# Nanobody Variants Against a Lactoylglutathione Lyase-Like Protein

The target is the lactoylglutathione lyase-like protein lyase from Bacteria candidate phyla.

Target sequence: MIDHITIRVGDLEKSRSFYEKVLAPFGYKHNIGSQKEGYYGFGVGEDPILEISQSTKGRPAHKKVHIAFKAKTKDQIKEFYKVALANGATDNGKPGPRKNYTPTYYAAFIIDPDGNNIEACLY

Starting nanobody, numbered sequentially rather than by an antibody scheme: QLQLVESGGGLVQAGGSLRLSCTASGSTIAQGWFRQGPGKEREFVASIVVDSGLIYYVDSVKGRFTISRDNAKNTLYLQMNSLKSEDTAVYYCAANETTKDADVDHWGKGTRVTVSS

Predicted starting complex, target first:
């Protein structure tokens, strides 16, 4: 069971702003970390699910990581996608069924500021 | 253009087994098996998402059919055991190259499975 995931990002304040908006449809908020500390966590209460930290020259940003967030409703997935594109993400798959995954699978995919594949899904 | 080549279909008695294969000419992110029985619409059978290994079966084949993939050979398999007459169909390999579209990107030509009593 995963407790949390940490990724390095190219621009910490840009990615903080991005993830605050993109994760909000799932009820996740910036809940730990700060600019001074060099990282931010997002989750529920005091429990982060995703942490982002500032990359450096010797520790570059992660790229092409795939992270899927489980949604409760199709509307959360649609809002995730809309918000992500409005805040600089690249389209990687419109909200909709994925018939070759399962009969009921519904998902959207976006590329974050660092080139990571971020998914919202529901079975 | 991605090509899917199925093989392994044939005539088999009820209770028997067959193994279907599907070789892809390039990379895929998801692959699956669908089937179309006489007078019926094409239906989902089983799938695998390549990167995650997520596997799903329609209820009517659970415990009898096993989907698997050899990533080095770009080959999808369907092991079909305890075959029933209602499994008689043309079996199609399906693939998606990307996450961009909801629909299946590519279909194979199909391989016929006939289960006799």
């Amino acid at each position: 069971m995963i407790d949390h995931i940490t990724i390095r990002v190219g621009d910490l304040e840009k990615s903080r702003s991005f993830y605050e908006k993109v994760l909000a449809p799932f009820g996740y908020k910036h809940n730990i970390g700060s600019q001074k500390e060099g990282y931010y966590g997002f989750g529920v209460g005091e429990d982060p699910i995703l942490e982002i930290s500032q990359s450096t020259k010797g520790r570059p940003a992660h790229k092409k990581v795939h992270i899927a967030f489980k949604a409760k409703t199709k509307d959360q997935i649609k809002e995730f996608y809309k918000v992500a594109l409005a805040n600089g993400a690249t389209d990687n798959g419109k909200p909709g069924p994925r018939k070759n995954y399962t009969p009921t699978y519904y998902a959207a995919f976006i590329i974050d500021p660092d080139g990571n594949n971020i998914e919202a899904c529901l079975y | 253009q991605l090509q899917l080549v199925e093989s392994g279909g044939g005539l088999v008695q009820a209770g028997g087994s067959l193994r279907l294969s599907c070789t892809a000419s390039g990379s895929t992110i998801a692959q699956g098996w669908f089937r179309q029985g006489p007078g019926k619409e094409r239906e989902f059978v089983a799938s695998i998402v390549v990167d995650s290994g997520l596997i799903y079966y329609v209820d009517s084949v659970k415990g009898r059919f096993t989907i698997s993939r050899d990533n080095a050979k770009n080959t999808l398999y369907l092991q079909m055991n305890s075959l029933k007459s209602e499994d008689t169909a043309v079996y199609y390999c399906a693939a998606n190259e990307t996450t961009k579209d909801a629909d299946v990107d590519h279909w194979g030509k199909g391989t016929r499975v006939t289960v006799s009593s």

All structures and binding effects here are computed, and none has been tested experimentally.

## The binder's loops and their edges

The first design replaces S with N at binder position 47, at the edge of the second binding loop, CDR2. The starting nanobody has no reliable placement on the target, so S47 has no assignable contacts. The variant's predicted association is disfavored relative to the start. It too lacks a reliable placement, leaving the result unexplained. The start remains the parent sequence, the best design so far and the basis for the next.

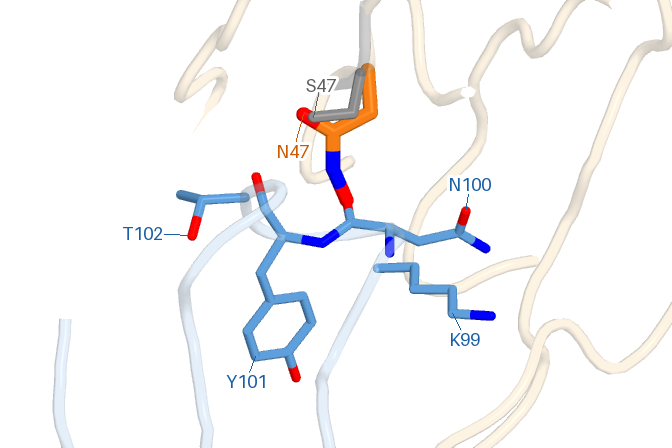
S to N at binder position 47 near target K99, N100, Y101 and T102, with the old binder overlaid on the new pose, the old side chain gray, the new one orange and target residues blue. In every panel, a dashed line is a polar contact in that particular model; the text follows the consensus of the predictions, so the two can differ.

The next design changes CDR3, with N to F at position 96 and D to M at position 101, neither of which has a defined partner. These replacements are expected to weaken binding. Both exchange polar groups for hydrophobic ones, but no dependable complex emerges to show why that matters.

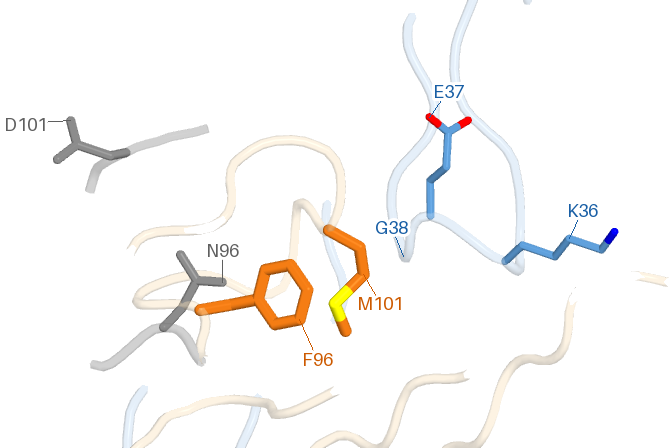
N to F at binder position 96 and D to M at 101 near target K36, E37 and G38, with the old binder overlaid on the new pose.

Another design pairs I to V at position 29, in CDR1, with D to E at position 101, again without known contacts. Compared with the parent sequence, it is predicted to bind better, and both replacements carry forward. The complex can now be interpreted: binder V29 grazes target Y101, and binder E101 grazes target R98. Such light contacts do not explain the gain, and neither replacement can be credited alone.

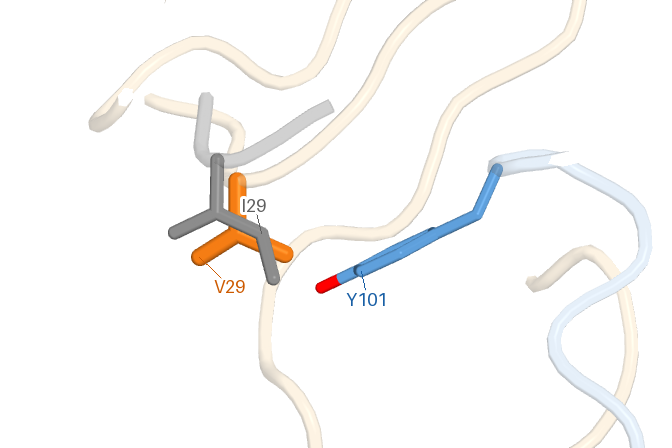
I to V at binder position 29, beside target Y101.

## Around target N100 and Y101

Binder N96 now hydrogen-bonds to target N100. For the design carrying N to D at position 96, the modeled association is strongly disfavored relative to the parent sequence. The binder no longer settles convincingly on the target. Aspartate has nearly the shape of asparagine, which suggests that the site needs the amide's hydrogen-bond donor or tolerates negative charge poorly.

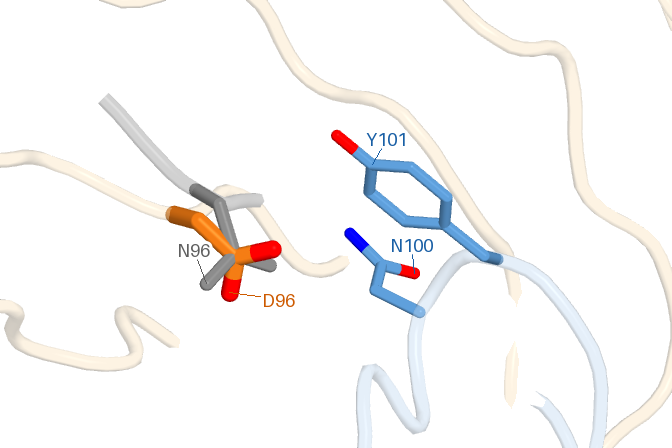
N to D at binder position 96 near target N100 and Y101, with the variant overlaid on the earlier pose.

The following design makes Q to M at position 31 and D to Y at position 51, in CDR2. Binder Q31 brushes target N100, while D51 has no consistent partner. The pair is expected to improve binding and joins the parent sequence. Binder M31 still only brushes target N100, but binder Y51 rests against target H66 and Y101 and hydrogen-bonds to the latter. Elsewhere, binder L54 gains packing with target Y105, and binder A102 forms a backbone-to-backbone hydrogen bond with target K99. Tyrosine plausibly offers reach and an aromatic surface that aspartate lacks, although its effect cannot be separated from that of M31.

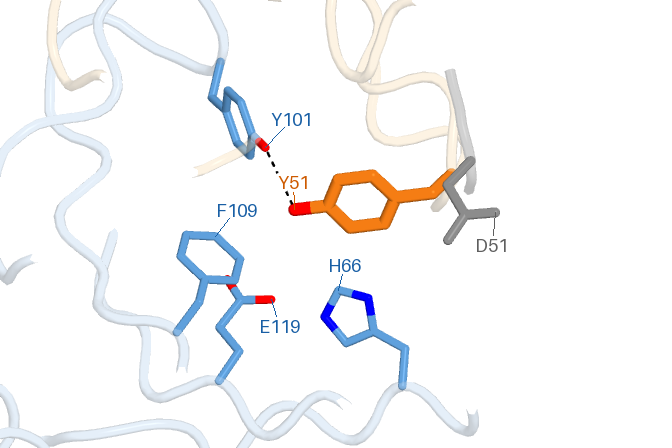
D to Y at binder position 51, with target H66, Y101, F109 and E119.

Binder V49 also lies against target Y101. One design alters both of these partners, with V to G at position 49 and Y to F at position 51. Its predicted binding is far worse than that of the parent sequence, and its placement becomes uncertain. Glycine removes a packing side chain and loosens the backbone, while phenylalanine removes the hydrogen-bonding hydroxyl. Either loss could be responsible.

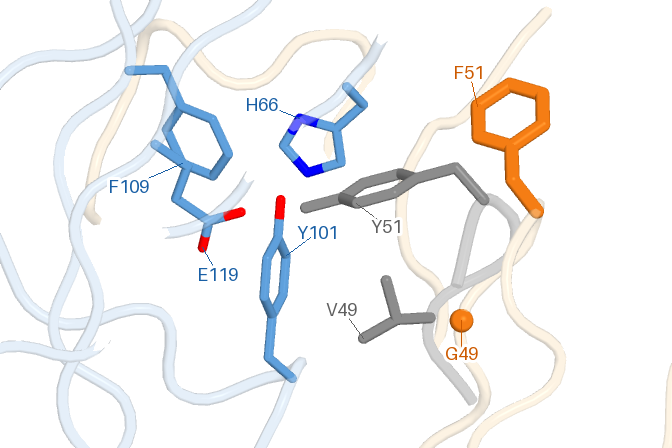
V to G at binder position 49 and Y to F at 51, with target H66, Y101, F109 and E119.

## CDR3 along target N92 to K99

Binder K100 packs against target N92. With K to N at position 100, the computed association is much less favorable than for the parent sequence. The new asparagine only skims target N92 and G93. Lysine's long hydrocarbon stem probably supplies packing that the shorter side chain cannot, though its charge may also matter.

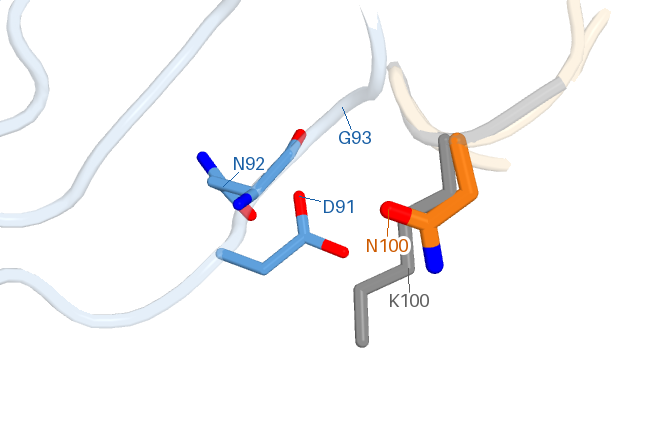
K to N at binder position 100, with target D91, N92 and G93.

Binder A102 contacts target P97 and shares a backbone hydrogen bond with target K99. The replacement A to E at position 102 is expected to strengthen binding, and it is kept. Binder E102 preserves those interactions and extends its packing to target G96, while binder K100 gains contact with target G93. The longer side chain appears to cover more of this loop, where glycine leaves the backbone accessible. No salt bridge to the glutamate is evident.

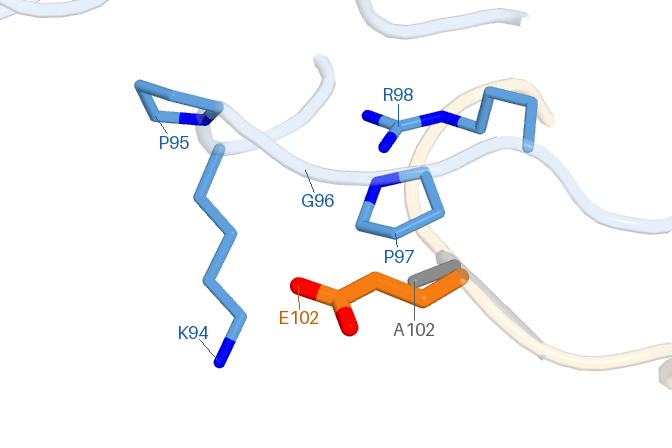
A to E at binder position 102, with target K94, P95, G96, P97 and R98.

## CDR2 and target H66, Y101 and P103

The next design makes V to P at position 49 and Y to E at position 51. Both old residues contact target Y101, and Y51 also meets target H66. Set against the parent sequence, the design is predicted to bind less well. Binder P49 has no lasting contact, and E51 only grazes target H66. Binder S47 gains packing with target Y101, but binder L54 loses target Y105 and Y123. A constrained backbone and a carboxylate seem poorly matched to this aromatic patch.

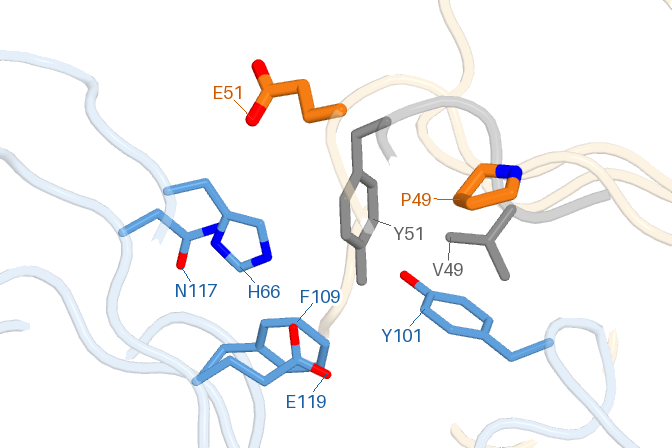
V to P at binder position 49 and Y to E at 51, with target H66, Y101, F109, N117 and E119.

Binder Y56 lies against target T102 and P103. A design combines Y to T at position 56 with Y to R at position 51, the partner of target H66 and Y101. Its modeled association is heavily disfavored relative to the parent sequence, and no trustworthy arrangement remains. Removing both rings probably costs too much packing surface, although their shares cannot be separated.

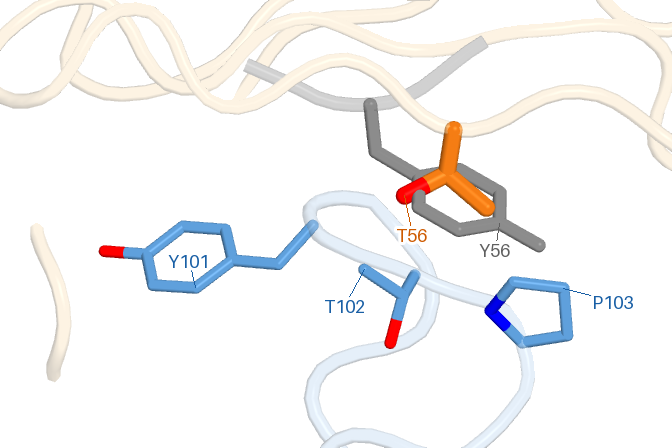
Y to T at binder position 56, with target Y101, T102 and P103.

## The middle of CDR3

Binder T99 hydrogen-bonds to the side chain and backbone of target N92, bonds through its own backbone to target R98, and contacts target F109. Binder E102 covers target G96 and P97 and bonds to the backbone of target K99. Together, T to L at position 99 and E to P at position 102 are expected to weaken binding greatly.

Binder L99 packs against target N92 and F109 and keeps the bond to R98, but loses hydrogen bonding to N92. Binder P102 contacts target K94, G96 and P97 without bonding to K99. Binder L54 and K100 also lose packing, despite new contacts from binder S47 and E101. Leucine has no hydroxyl and proline no backbone NH, so lost hydrogen bonds are a likely cause.

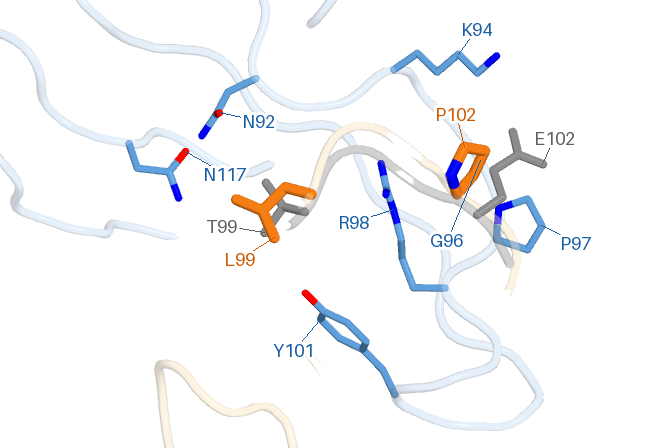
T to L at binder position 99 and E to P at 102, with target residues including N92, K94, G96, P97 and R98.

A related design repeats T to L at position 99, adding E to D at position 101, where the glutamate lightly touches target P97 and R98. Predicted binding falls far below that of the parent sequence. Neither new residue can be placed reliably. The missing threonine hydroxyl is a suspect common to both designs, but neither isolates it.

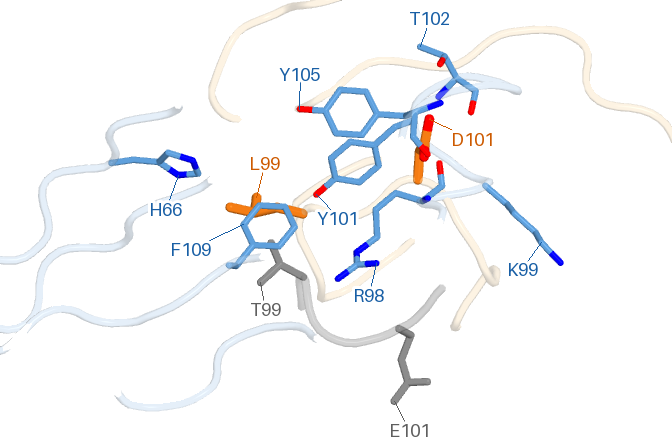
T to L at binder position 99 and E to D at 101, overlaid on the earlier pose near target residues including R98, K99, Y101 and F109.

## Along the target loop from G96 to P103

Binder V49 meets target Y101, and binder Y56 meets target T102 and P103. For the design carrying V to N at position 49 and Y to F at position 56, predicted association is strongly disfavored relative to the parent sequence. Binder F56 retains its partners, but N49 only brushes target Y101, and binder Y51 loses its hold on target H66 and Y101. This pattern points toward the polar replacement at 49 disturbing the loop, without excluding a role for the lost hydroxyl at 56.

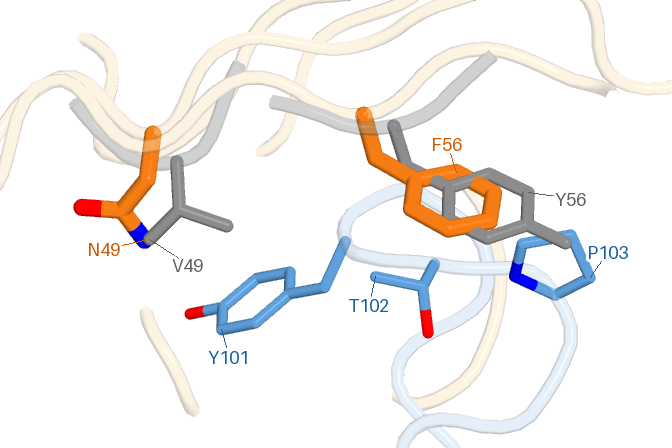
V to N at binder position 49 and Y to F at 56, with target Y101, T102 and P103.

Another design makes V to Y at position 49, beside target Y101, and E to K at position 102, beside target G96, P97 and K99. The replacements are expected to weaken binding sharply. The model offers no dependable complex, so crowding by the large ring and an unfavorable charge reversal remain only possibilities.

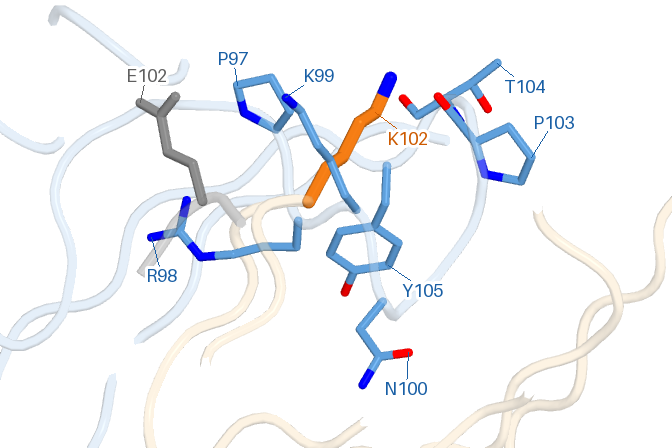
E to K at binder position 102, overlaid on the earlier pose near target residues including P97, R98 and K99.

The single replacement Y to I at position 56 changes the ring lying against target T102 and P103. Compared with the parent sequence, computed binding is far worse. Binder I56 keeps target T102 but loses P103, and a new hydrogen bond from binder Y51 to target E119 does not compensate. Aromatic faces often stack well on proline, which may explain why hydrophobicity alone falls short.

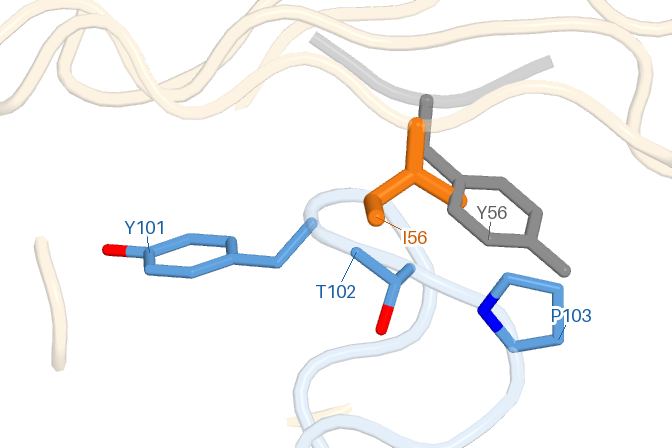
Y to I at binder position 56, with target Y101, T102 and P103.

The replacement N to P at position 96 alters the binder residue that hydrogen-bonds to target N100. Modeled association is much less favorable than for the parent sequence, and the binder's placement becomes unreliable. Proline restricts the backbone and, like the aspartate and phenylalanine tried here, lacks the side-chain amide that this position seems to need.

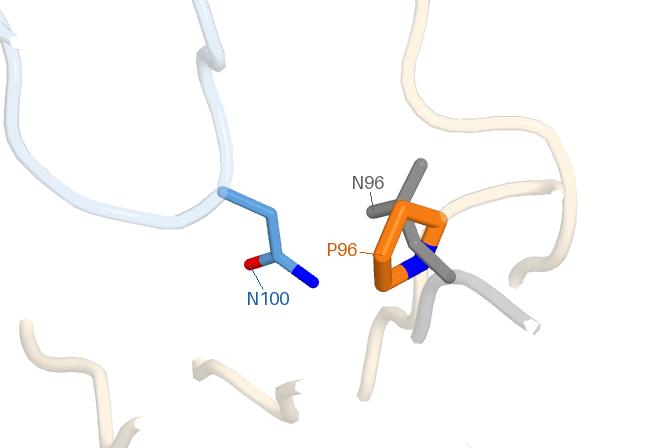
N to P at binder position 96 beside target N100, with the variant overlaid on the earlier pose.

Binder E101 makes only glancing contact with target P97 and R98. The replacement E to T at position 101 is expected to leave binding about as it is, and the parent sequence keeps E. Threonine touches the same residues just as lightly, suggesting that negative charge is not essential here despite the nearby arginine.

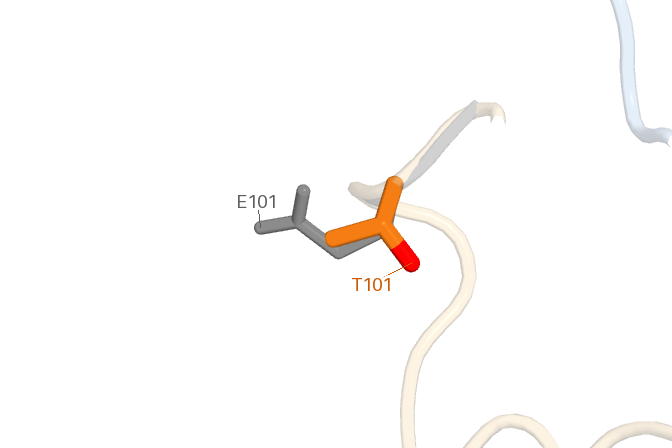
E to T at binder position 101, with no target residue close enough to be drawn.

A design combines E to L at that same position 101 with Y to R at position 56, the partner of target T102 and P103. Relative to the parent sequence, it is predicted to bind far worse, and no convincing complex forms. Loss of the ring fits the isoleucine result at 56, although leucine at 101 may contribute.

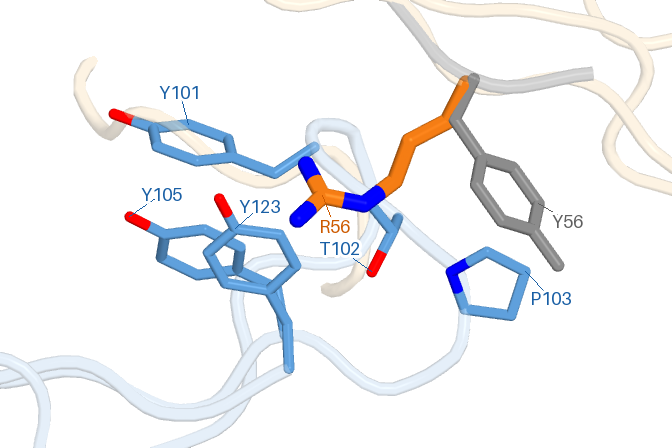
Y to R at binder position 56, overlaid on the earlier pose near target Y101, T102, P103, Y105 and Y123.

## The whole interface

The best design carries I to V at position 29, Q to M at 31, D to Y at 51, D to E at 101 and A to E at 102. It is predicted to bind far better than the start, with moderate confidence in its modeled interface.

Final sequence: QLQLVESGGGLVQAGGSLRLSCTASGSTVAMGWFRQGPGKEREFVASIVVYSGLIYYVDSVKGRFTISRDNAKNTLYLQMNSLKSEDTAVYYCAANETTKEEDVDHWGKGTRVTVSS

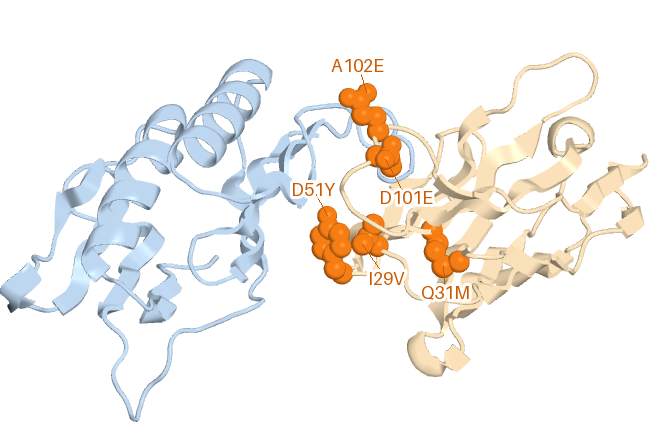
The final complex, with the target pale blue, the binder pale orange and side chains that differ from the start shown as orange spheres.

The predictions favor a binder that surrounds the target loop from G96 to P103. On the CDR2 side, they favor compact, nonpolar V49 against target Y101, a tyrosine at 51 spanning target H66 and Y101, and an aromatic Y56 over target T102 and P103. Binder A30, F44 and L54 add packing, and S47 bonds to the backbone of target Y101.

In CDR3, they favor an amide at 96 for target N100, a hydroxyl at 99 for target N92, and long side chains at 100 and 102, with the backbone at 102 free to bond to target K99. Binder D103 forms a salt bridge with that lysine, while position 101 accepts either E or T. The designs predicted to bind less well suggest avoiding proline at 49, 96 or 102, shortening binder K100, or giving up the rings at 51 and 56, although several of these replacements are seen only in pairs.